Q: The site on YafQ, an addiction module toxin from Helicobacter pylori, places hydrophobic side chains between lysines on one helix and acids on another. How can a nanobody cover the greasy surface while accommodating both charges?

The target is: MLEIELKKKFTKDLKKHILNQKIELEVFDLVVENLRNQIPLDKRFKDHALSGTHKGCRECHIKPDVLLVYRVKDNVLTLVRLGSHSELF

The starting nanobody is: EVQLQASGGGLVQAGGSLRLSCAASRSSGILYTMGWYRQAPGKQRELVASIDIDGDAIYPDSVKGRFAISRDNAENTVYLQMNSLKPEDTAVYYCNTIDLKGRDFWGQGTQVTVSS

Backbone model:
């Protein structure tokens, strides 16, 4: 089971989505739990590697318009950003 | 399952300070709210301080300005700095956390006694 690290921008992102009722928390928790246990995500989450400024990170779709940007390195799951494509890129 | 380990209580003279800490187990996942409650004999448990995942804190008027809550997300630990302690602050202090599913988890409590 990976340790979890939360980037400051991620905690702000998560709080914003919770306050605006824009996130299904059970789905989000399922995705994070699978990542933490290194279980492959279901294809519906469209998990893939990022390039460019986010090289070394991956993204997946909690829902079509809510992306989770994360990184796994050295037994740590780092949650980097959460939001729509336009908010994050 | 979240397990909470609290420490730092004890006996202190009025006007003194104490720092409480409470660590959640590493297996706890994401904890949205962490906080401290207290219960004096014959009274109901009351909120002392809470802090959300982004670091925004809430205090009742009875402790505002004297107590400061903080959290370390990397260590899954919440702290309560208690300054200018009064005899009426005497209570068992409990740490609490709420996960993303809204489930509450509680520590075993630690006694804080403020003598006059």
């Amino acid at each position: 089971m990976l340790e979890i690290e939360l980037k400051k921008k991620f905690t702000k992102d998560l709080k914003k989505h919770i306050l605006n009722q824009k996130i299904e928390l059970e789905v989000f928790d399922l995705v994070v739990e699978n990542l933490r246990n290194q279980i492959p995500l279901d294809k519906r989450f469209k998990d893939h590697a990022l390039s460019g400024t986010h090289k070394g990170c991956r993204e997946c779709h909690i829902k079509p318009d809510v992306l989770l940007v994360y990184r796994v390195k050295d037994n740590v799951l780092t949650l980097v950003r959460l939001g729509s494509h336009s908010e994050l890129f | 399952e979240v397990q909470l380990q609290a420490s730092g209580g004890g006996l202190v003279q009025a006007g003194g300070s104490l720092r409480l800490s409470c660590a959640a187990s590493r297996s706890s996942g994401i904890l949205y709210t962490m906080g401290w409650y207290r219960q004096a004999p014959g009274k109901q448990r009351e909120l002392v301080a809470s802090i959300d995942i982004d670091g925004d804190a809430i205090y009742p008027d009875s402790v505002k300005g004297r107590f400061a809550i903080s959290r370390d997300n990397a260590e899954n630990t919440v702290y309560l700095q208690m300054n200018s302690l009064k005899p009426e602050d005497t209570a068992v202090y409990y740490c609490n956390t709420i996960d993303l599913k809204g489930r509450d988890f509680w520590g075993q409590g630690t006694q804080v006694t403020v003598s006059s």

A: That depends on the shape and charge of its loop residues. All structures and binding effects here are computed, and only experiments could confirm them. Numbering runs sequentially along each chain, without an antibody scheme.

Q: Take S28->T/G29->Y/Y32->L/T33->L in CDR1. S28 and G29 graze target R36, Y32 rests on target I18, and T33 has no steady partner.

A: It ranks far worse than the starting baseline, with no reliable pose. Replacing glycine with a large ring may disturb the loop, though losing Y32 could also matter.

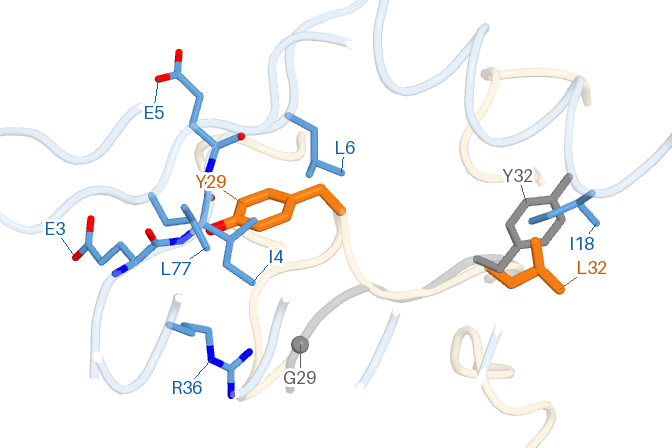
G29->Y and Y32->L are overlaid on the baseline pose near target I18 and R36, with old side chains gray, new ones orange and target residues blue. The close-ups each come from a single predicted structure, whose polar contacts are dashed; the text follows the consensus of the predictions, so the two can differ.

Q: What about R26->N/G29->S/I30->L/L100->I? R26 pairs with target E3, G29 grazes target R36, I30 touches target I4, F28 and V32, and L100 in CDR3 meets target F28.

A: This variant ranks better and becomes the baseline. N26 gives up the salt bridge, while S29 hydrogen-bonds to target D29. L30 lies against target L6, F10 and F28, and I100 against target L14, I18, L25 and D29. Leucine and isoleucine differ only in branching, so the swaps may improve the hydrophobic fit, but no substitution can be credited alone.

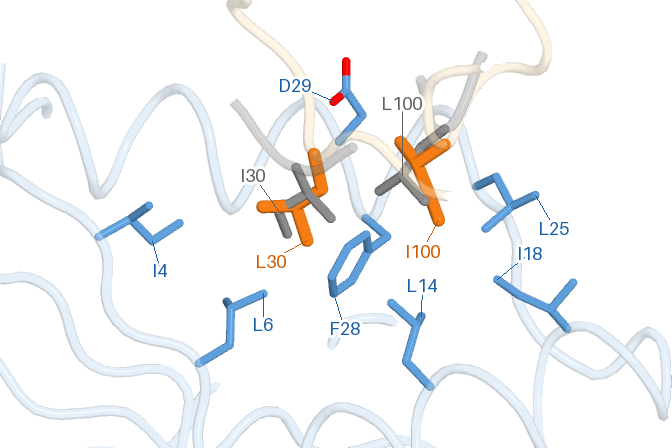
I30->L and L100->I appear with target L6, L14, L25 and F28.

Q: And S29->H/D54->E/K101->N? S29 hydrogen-bonds to target D29, and K101 forms a salt bridge with it. D54 in CDR2 has a salt bridge and backbone hydrogen bond to target K8, hydrogen-bonds to target T11, and touches target K12 and K15.

A: A much weaker binder is expected, and its placement is uncertain. Glutamate keeps the charge but reaches farther, perhaps mismatching that polar network, while both links to target D29 are also altered.

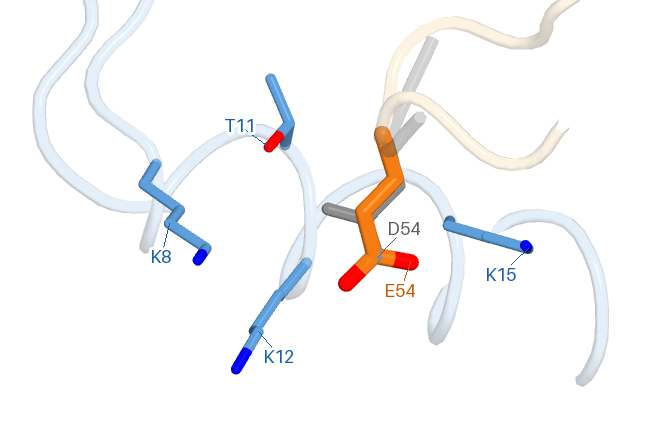
D54->E appears among target K8, T11, K12 and K15.

Q: How does S27->N/S28->D/I100->A fare? Both serines brush target R36, S28 also brushes target D29, and I100 contacts target L14, I18, L25 and D29.

A: It ranks far worse and finds no dependable pose. Alanine probably leaves hydrophobic surface uncovered, and the new aspartate may repel target D29.

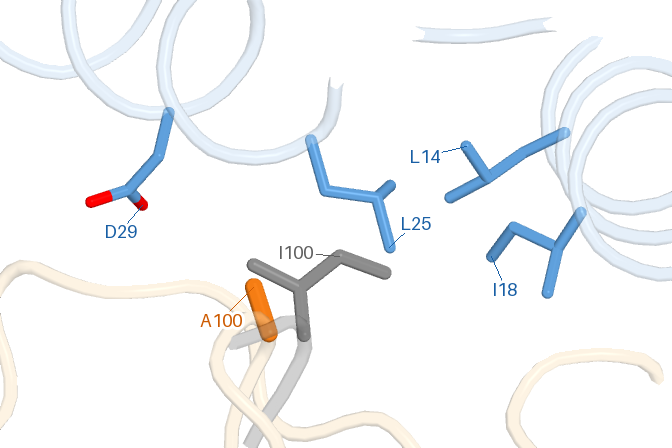
I100->A is overlaid on the baseline pose beside target L14, I18, L25 and D29.

Q: Consider D52->Q/D54->Y. D52 forms a salt bridge with target K15, and D54 engages target K8, T11, K12 and K15.

A: The variant is expected to be a far weaker binder. Q52 has no steady contact, and Y54 leans on target T11 and K15 without the old polar bonds. L30 also loses target F10, and I53 loses target T11. Removing two acids beside a lysine-rich helix is the likely cost.

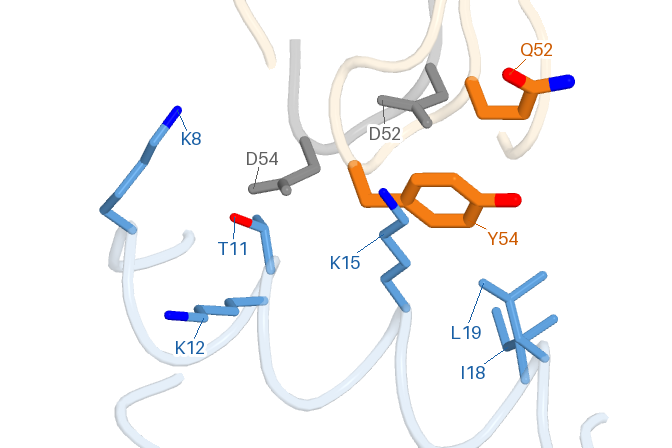
D54->Y and D52->Q appear with target K8, T11, K12 and K15.

Q: What happens with Y32->F/D56->L/I100->F? Y32 touches target I18, D56 pairs with target K15, and I100 covers the patch around target L14 and L25.

A: This ranks far worse, leaving the contacts unresolved. Leucine cannot form the salt bridge, and phenylalanine may crowd position 100. The effect of removing the tyrosine hydroxyl cannot be separated out.

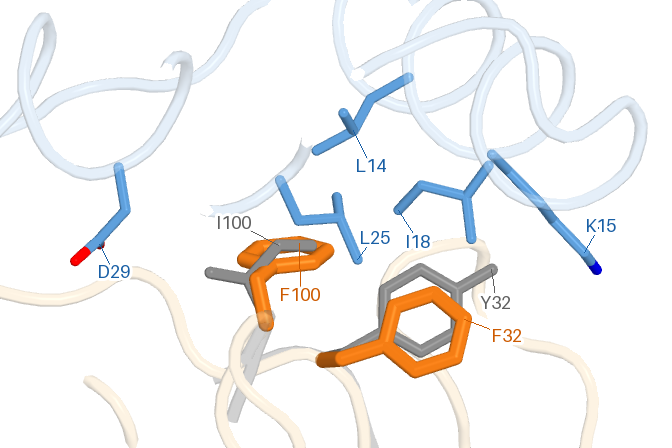
I100->F and Y32->F appear near target L14, I18 and L25.

Q: And S29->K/Y32->G/K101->E, where S29 and K101 bond to target D29 and Y32 covers target I18?

A: Much weaker binding is predicted, with no settled arrangement. Glycine removes the ring, and glutamate probably brings like charges together near target E26 and D29.

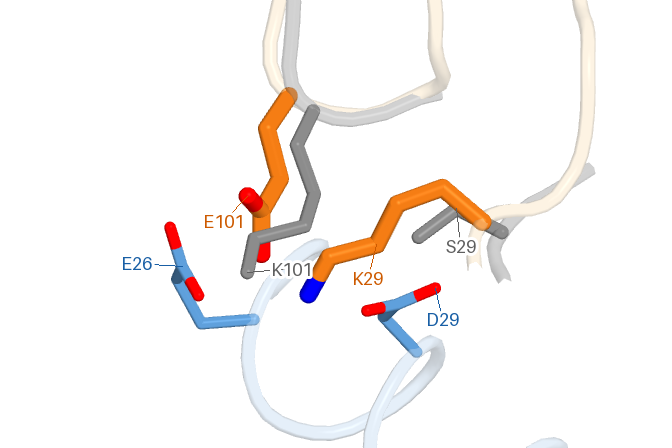
S29->K and K101->E are overlaid on the baseline pose by target E26 and D29.

Q: What of D52->K/I53->P? D52 pairs with target K15, while I53 sits against target L6 and T11.

A: It ranks far worse and cannot be placed reliably. Lysine may repel target K15, and proline restricts the backbone, possibly reshaping CDR2.

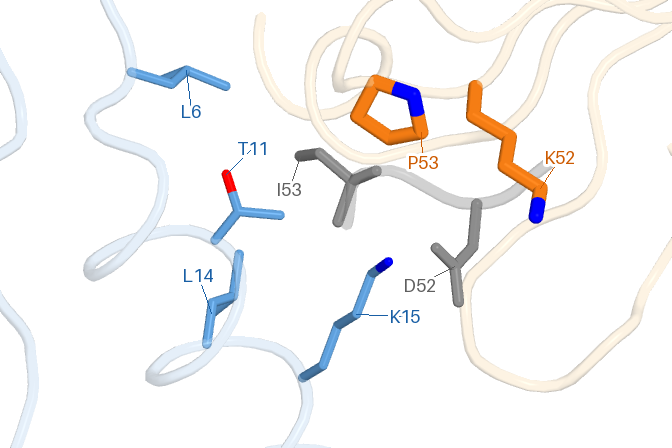
I53->P and D52->K appear with target L6, T11 and K15.

Q: Now take S29->R/I53->A/D54->Y/D56->G. S29 bonds to target D29, I53 touches target L6 and T11, and D54 and D56 pair with target K8 and K15, respectively.

A: The expectation is a far weaker binder, without a trustworthy pose. CDR2 sheds two acids and most of a hydrophobic side chain, which plausibly costs both attraction and packing.

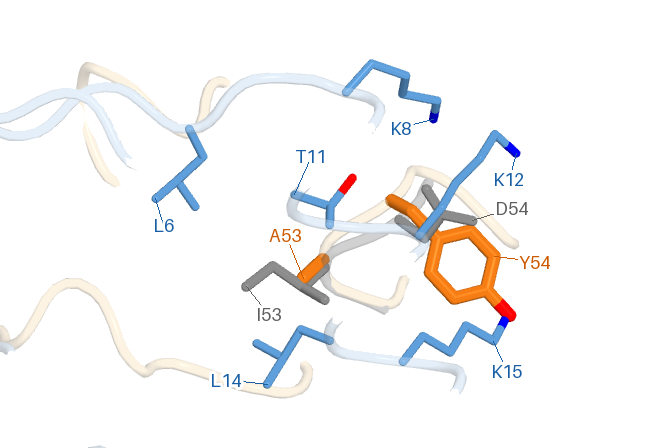
D54->Y and I53->A are overlaid on the baseline pose near target L6, K8, T11 and K15.

Q: How about K101->L/D104->E in CDR3? K101 forms a salt bridge with target D29, and D104 has no steady partner.

A: It ranks better and is the new baseline. L101 lies along target L25, E26 and D29, while E104 stays unengaged. Leucine may gain more by burying nonpolar surface than lysine did from an ion pair competing with water, although the two substitutions are not separated.

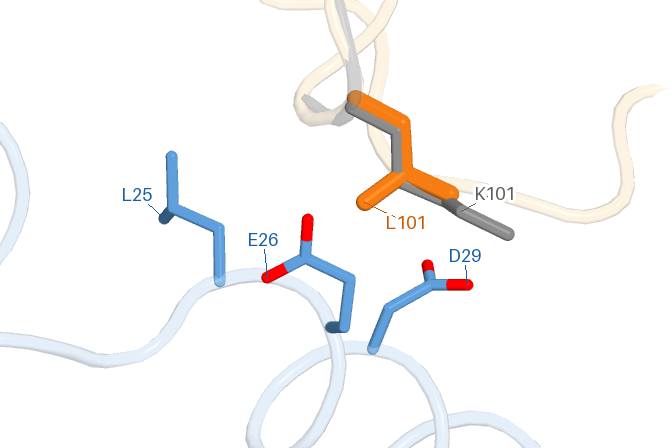
K101->L appears beside target L25, E26 and D29.

Q: What does S27->K/S29->D/I100->F do? In this baseline, S27 has a backbone hydrogen bond to target R36, S29 bonds to target D29, and I100 touches target L14 and L25.

A: The variant ranks far worse, and its pose is uncertain. The new aspartate would face target D29, a likely repulsion, and a ring at position 100 may again be too bulky.

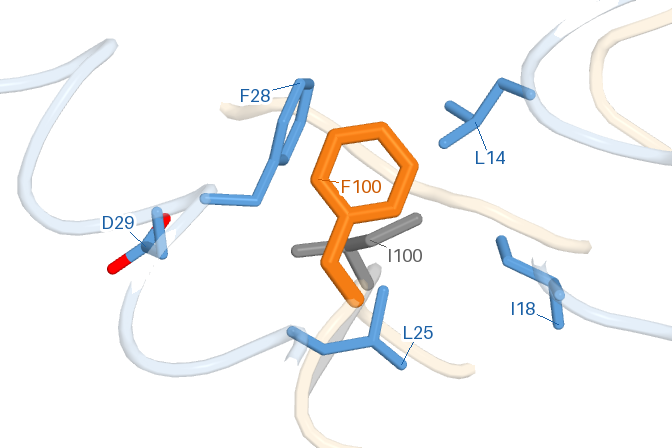
I100->F appears among target L14, I18, L25 and F28.

Q: And L30->I/I58->K/L101->R? L30 meets target F28, I58 has no steady contact, and L101 touches target L25, E26 and D29.

A: It is expected to be a weaker binder. R101 forms salt bridges with target E26 and D29, binder R103 also pairs with target D29, and I30 touches target L6, F10 and F28. However, position 101 leaves target L25, D54 loses its bonds to target K8, and framework N73 leaves target L6. The added ion pairs apparently fail to compensate.

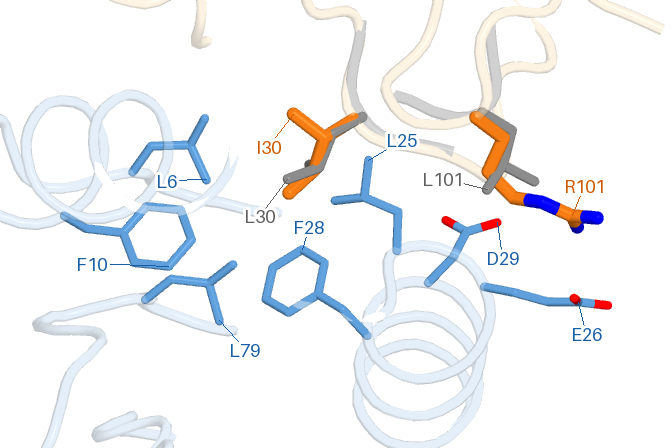
L30->I and L101->R appear with target L6, F10, E26, F28 and D29.

Q: Consider Y32->M/D52->E/D54->F/I100->V. Y32 touches target I18, D52 pairs with target K15, D54 bonds to target K8, T11 and K12, and I100 meets target L14 and L25.

A: That ranks far worse. M32 only grazes target L14 and I18, E52 has no steady partner, and V100 touches target L25 and D29. F54 rests on target T11, L14 and K15, while I53 loses target T11 and N73 loses target L6. Aromatic packing at position 54 seems a poor exchange for aspartate's polar bonds, though the other substitutions may contribute.

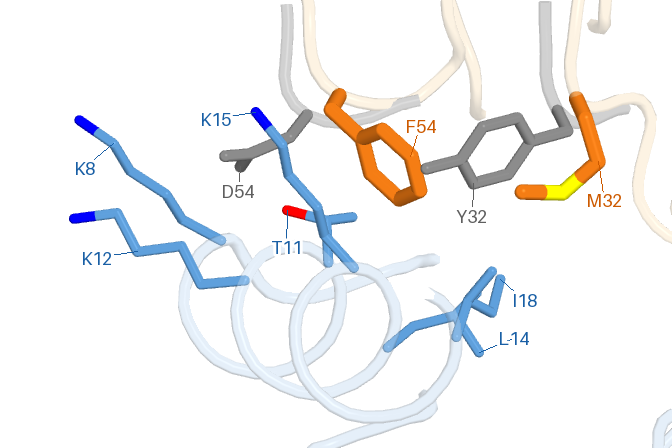
D54->F and Y32->M appear with target T11, L14, K15 and I18.

Q: What about S27->E/L30->V/Y32->I? The old residues contact target R36, F28 and I18, respectively.

A: It is predicted to bind far more weakly, with no clear placement. Valine and isoleucine are smaller than the residues they replace and branch near the backbone, so they may fall short of the hydrophobic surface.

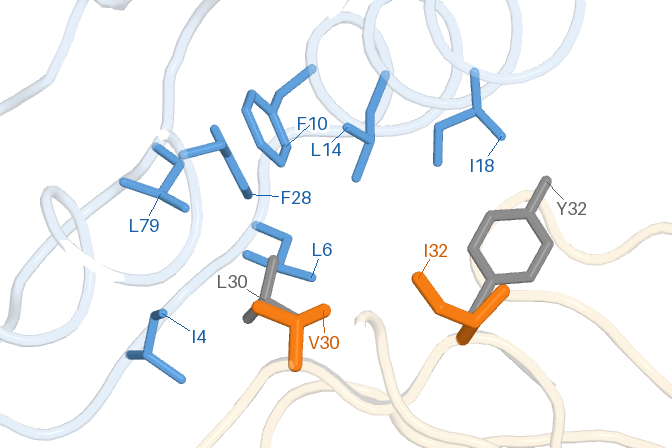
L30->V and Y32->I are overlaid on the baseline pose near target L6, I18 and F28.

Q: And Y32->E/I100->Y, with Y32 on target I18 and I100 on target L14 and L25?

A: This pair ranks far worse and yields no credible pose. Charge beside target I18 is probably costly, and tyrosine may overfill the space at position 100.

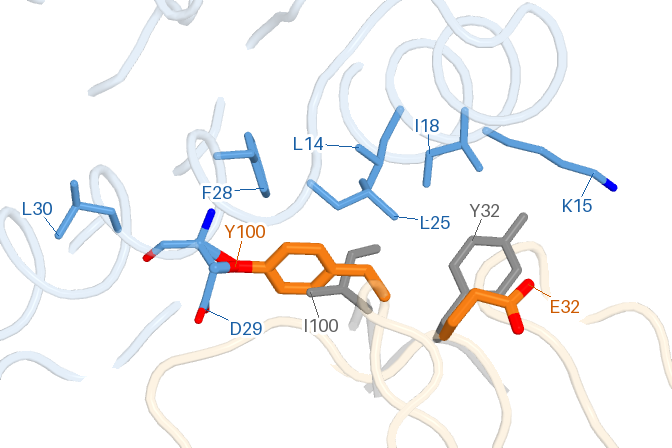
I100->Y and Y32->E appear near target L14, I18, L25 and F28.

Q: How does Y32->S/I100->L/L101->D compare? Y32 touches target I18, I100 target L14 and L25, and L101 target L25, E26 and D29.

A: A far weaker binder is expected, its contacts undetermined. The starting design accommodates leucine at position 100, so suspicion falls more on the lost ring and on an aspartate facing the target's acids.

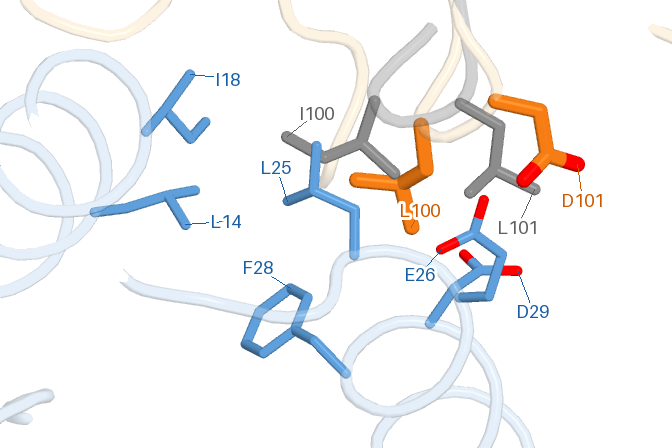
I100->L and L101->D are overlaid on the baseline pose by target L25, E26 and D29.

Q: What happens with S28->T/L31->I/D52->Y? S28 brushes target D29 and R36, L31 has no steady partner, and D52 forms a salt bridge with target K15.

A: It ranks better and becomes the baseline. T28 grazes target D29, and I31 remains unengaged. Y52 and Y32 both lie against target K15. D54 now pairs with that lysine, giving up its salt bridges to target K8 and K12 and its hydrogen bond to target T11. The rings may cover the lysine's hydrocarbon stem while D54 and D56 balance its charge, but the CDR1 substitutions could also help.

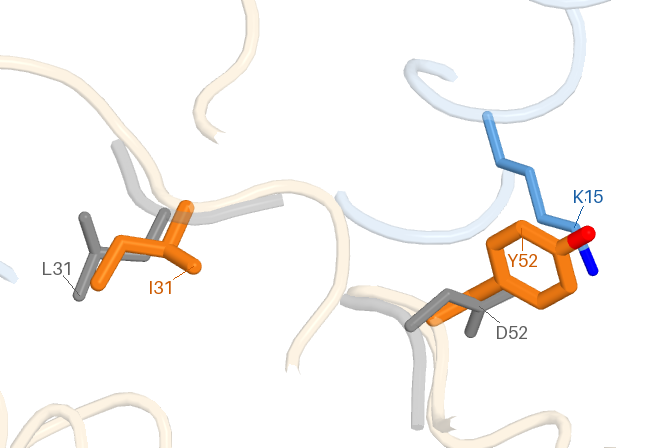
D52->Y and L31->I appear with target K15.

Q: Which design is best overall?

A: This last baseline, which ranks far better than the start and has a confidently predicted interface. It carries R26->N/S28->T/G29->S/I30->L/L31->I/D52->Y/L100->I/K101->L/D104->E.

Its sequence is: EVQLQASGGGLVQAGGSLRLSCAASNSTSLIYTMGWYRQAPGKQRELVASIYIDGDAIYPDSVKGRFAISRDNAENTVYLQMNSLKPEDTAVYYCNTIDILGREFWGQGTQVTVSS

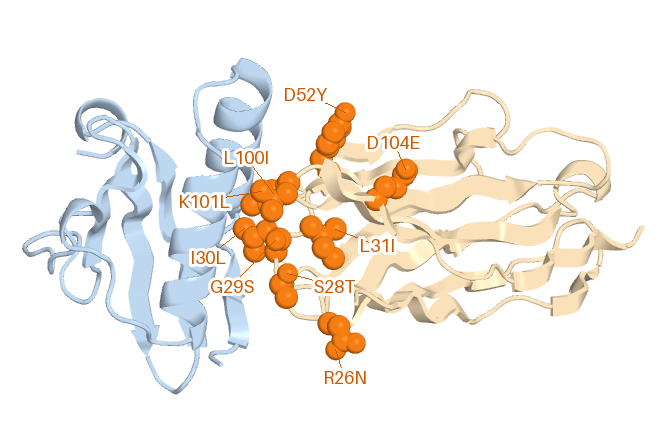
The whole complex shows the target in pale blue and the binder in pale orange, with side chains that differ from the start as orange spheres.

Q: What does this target want from a binder?

A: The predictions favor medium-sized aliphatic side chains on the hydrophobic surface: L30 against target L6, F10 and F28, I53 against target L6 and T11, I100 against target F28, and L101 along target L25, E26 and D29. They favor a small hydrogen-bonding S29 facing target D29, and tyrosine at position 32 over target K15 and I18. Aspartates at positions 54 and 56 suit target K15, and with both present, position 52 can carry tyrosine.

They disfavor variants that put rings or alanine at position 100, replace Y32 or D54, shrink I53, or set like charges together. Since the substitutions come in groups, each preference is an inference, and extra salt bridges do not by themselves ensure stronger predicted binding.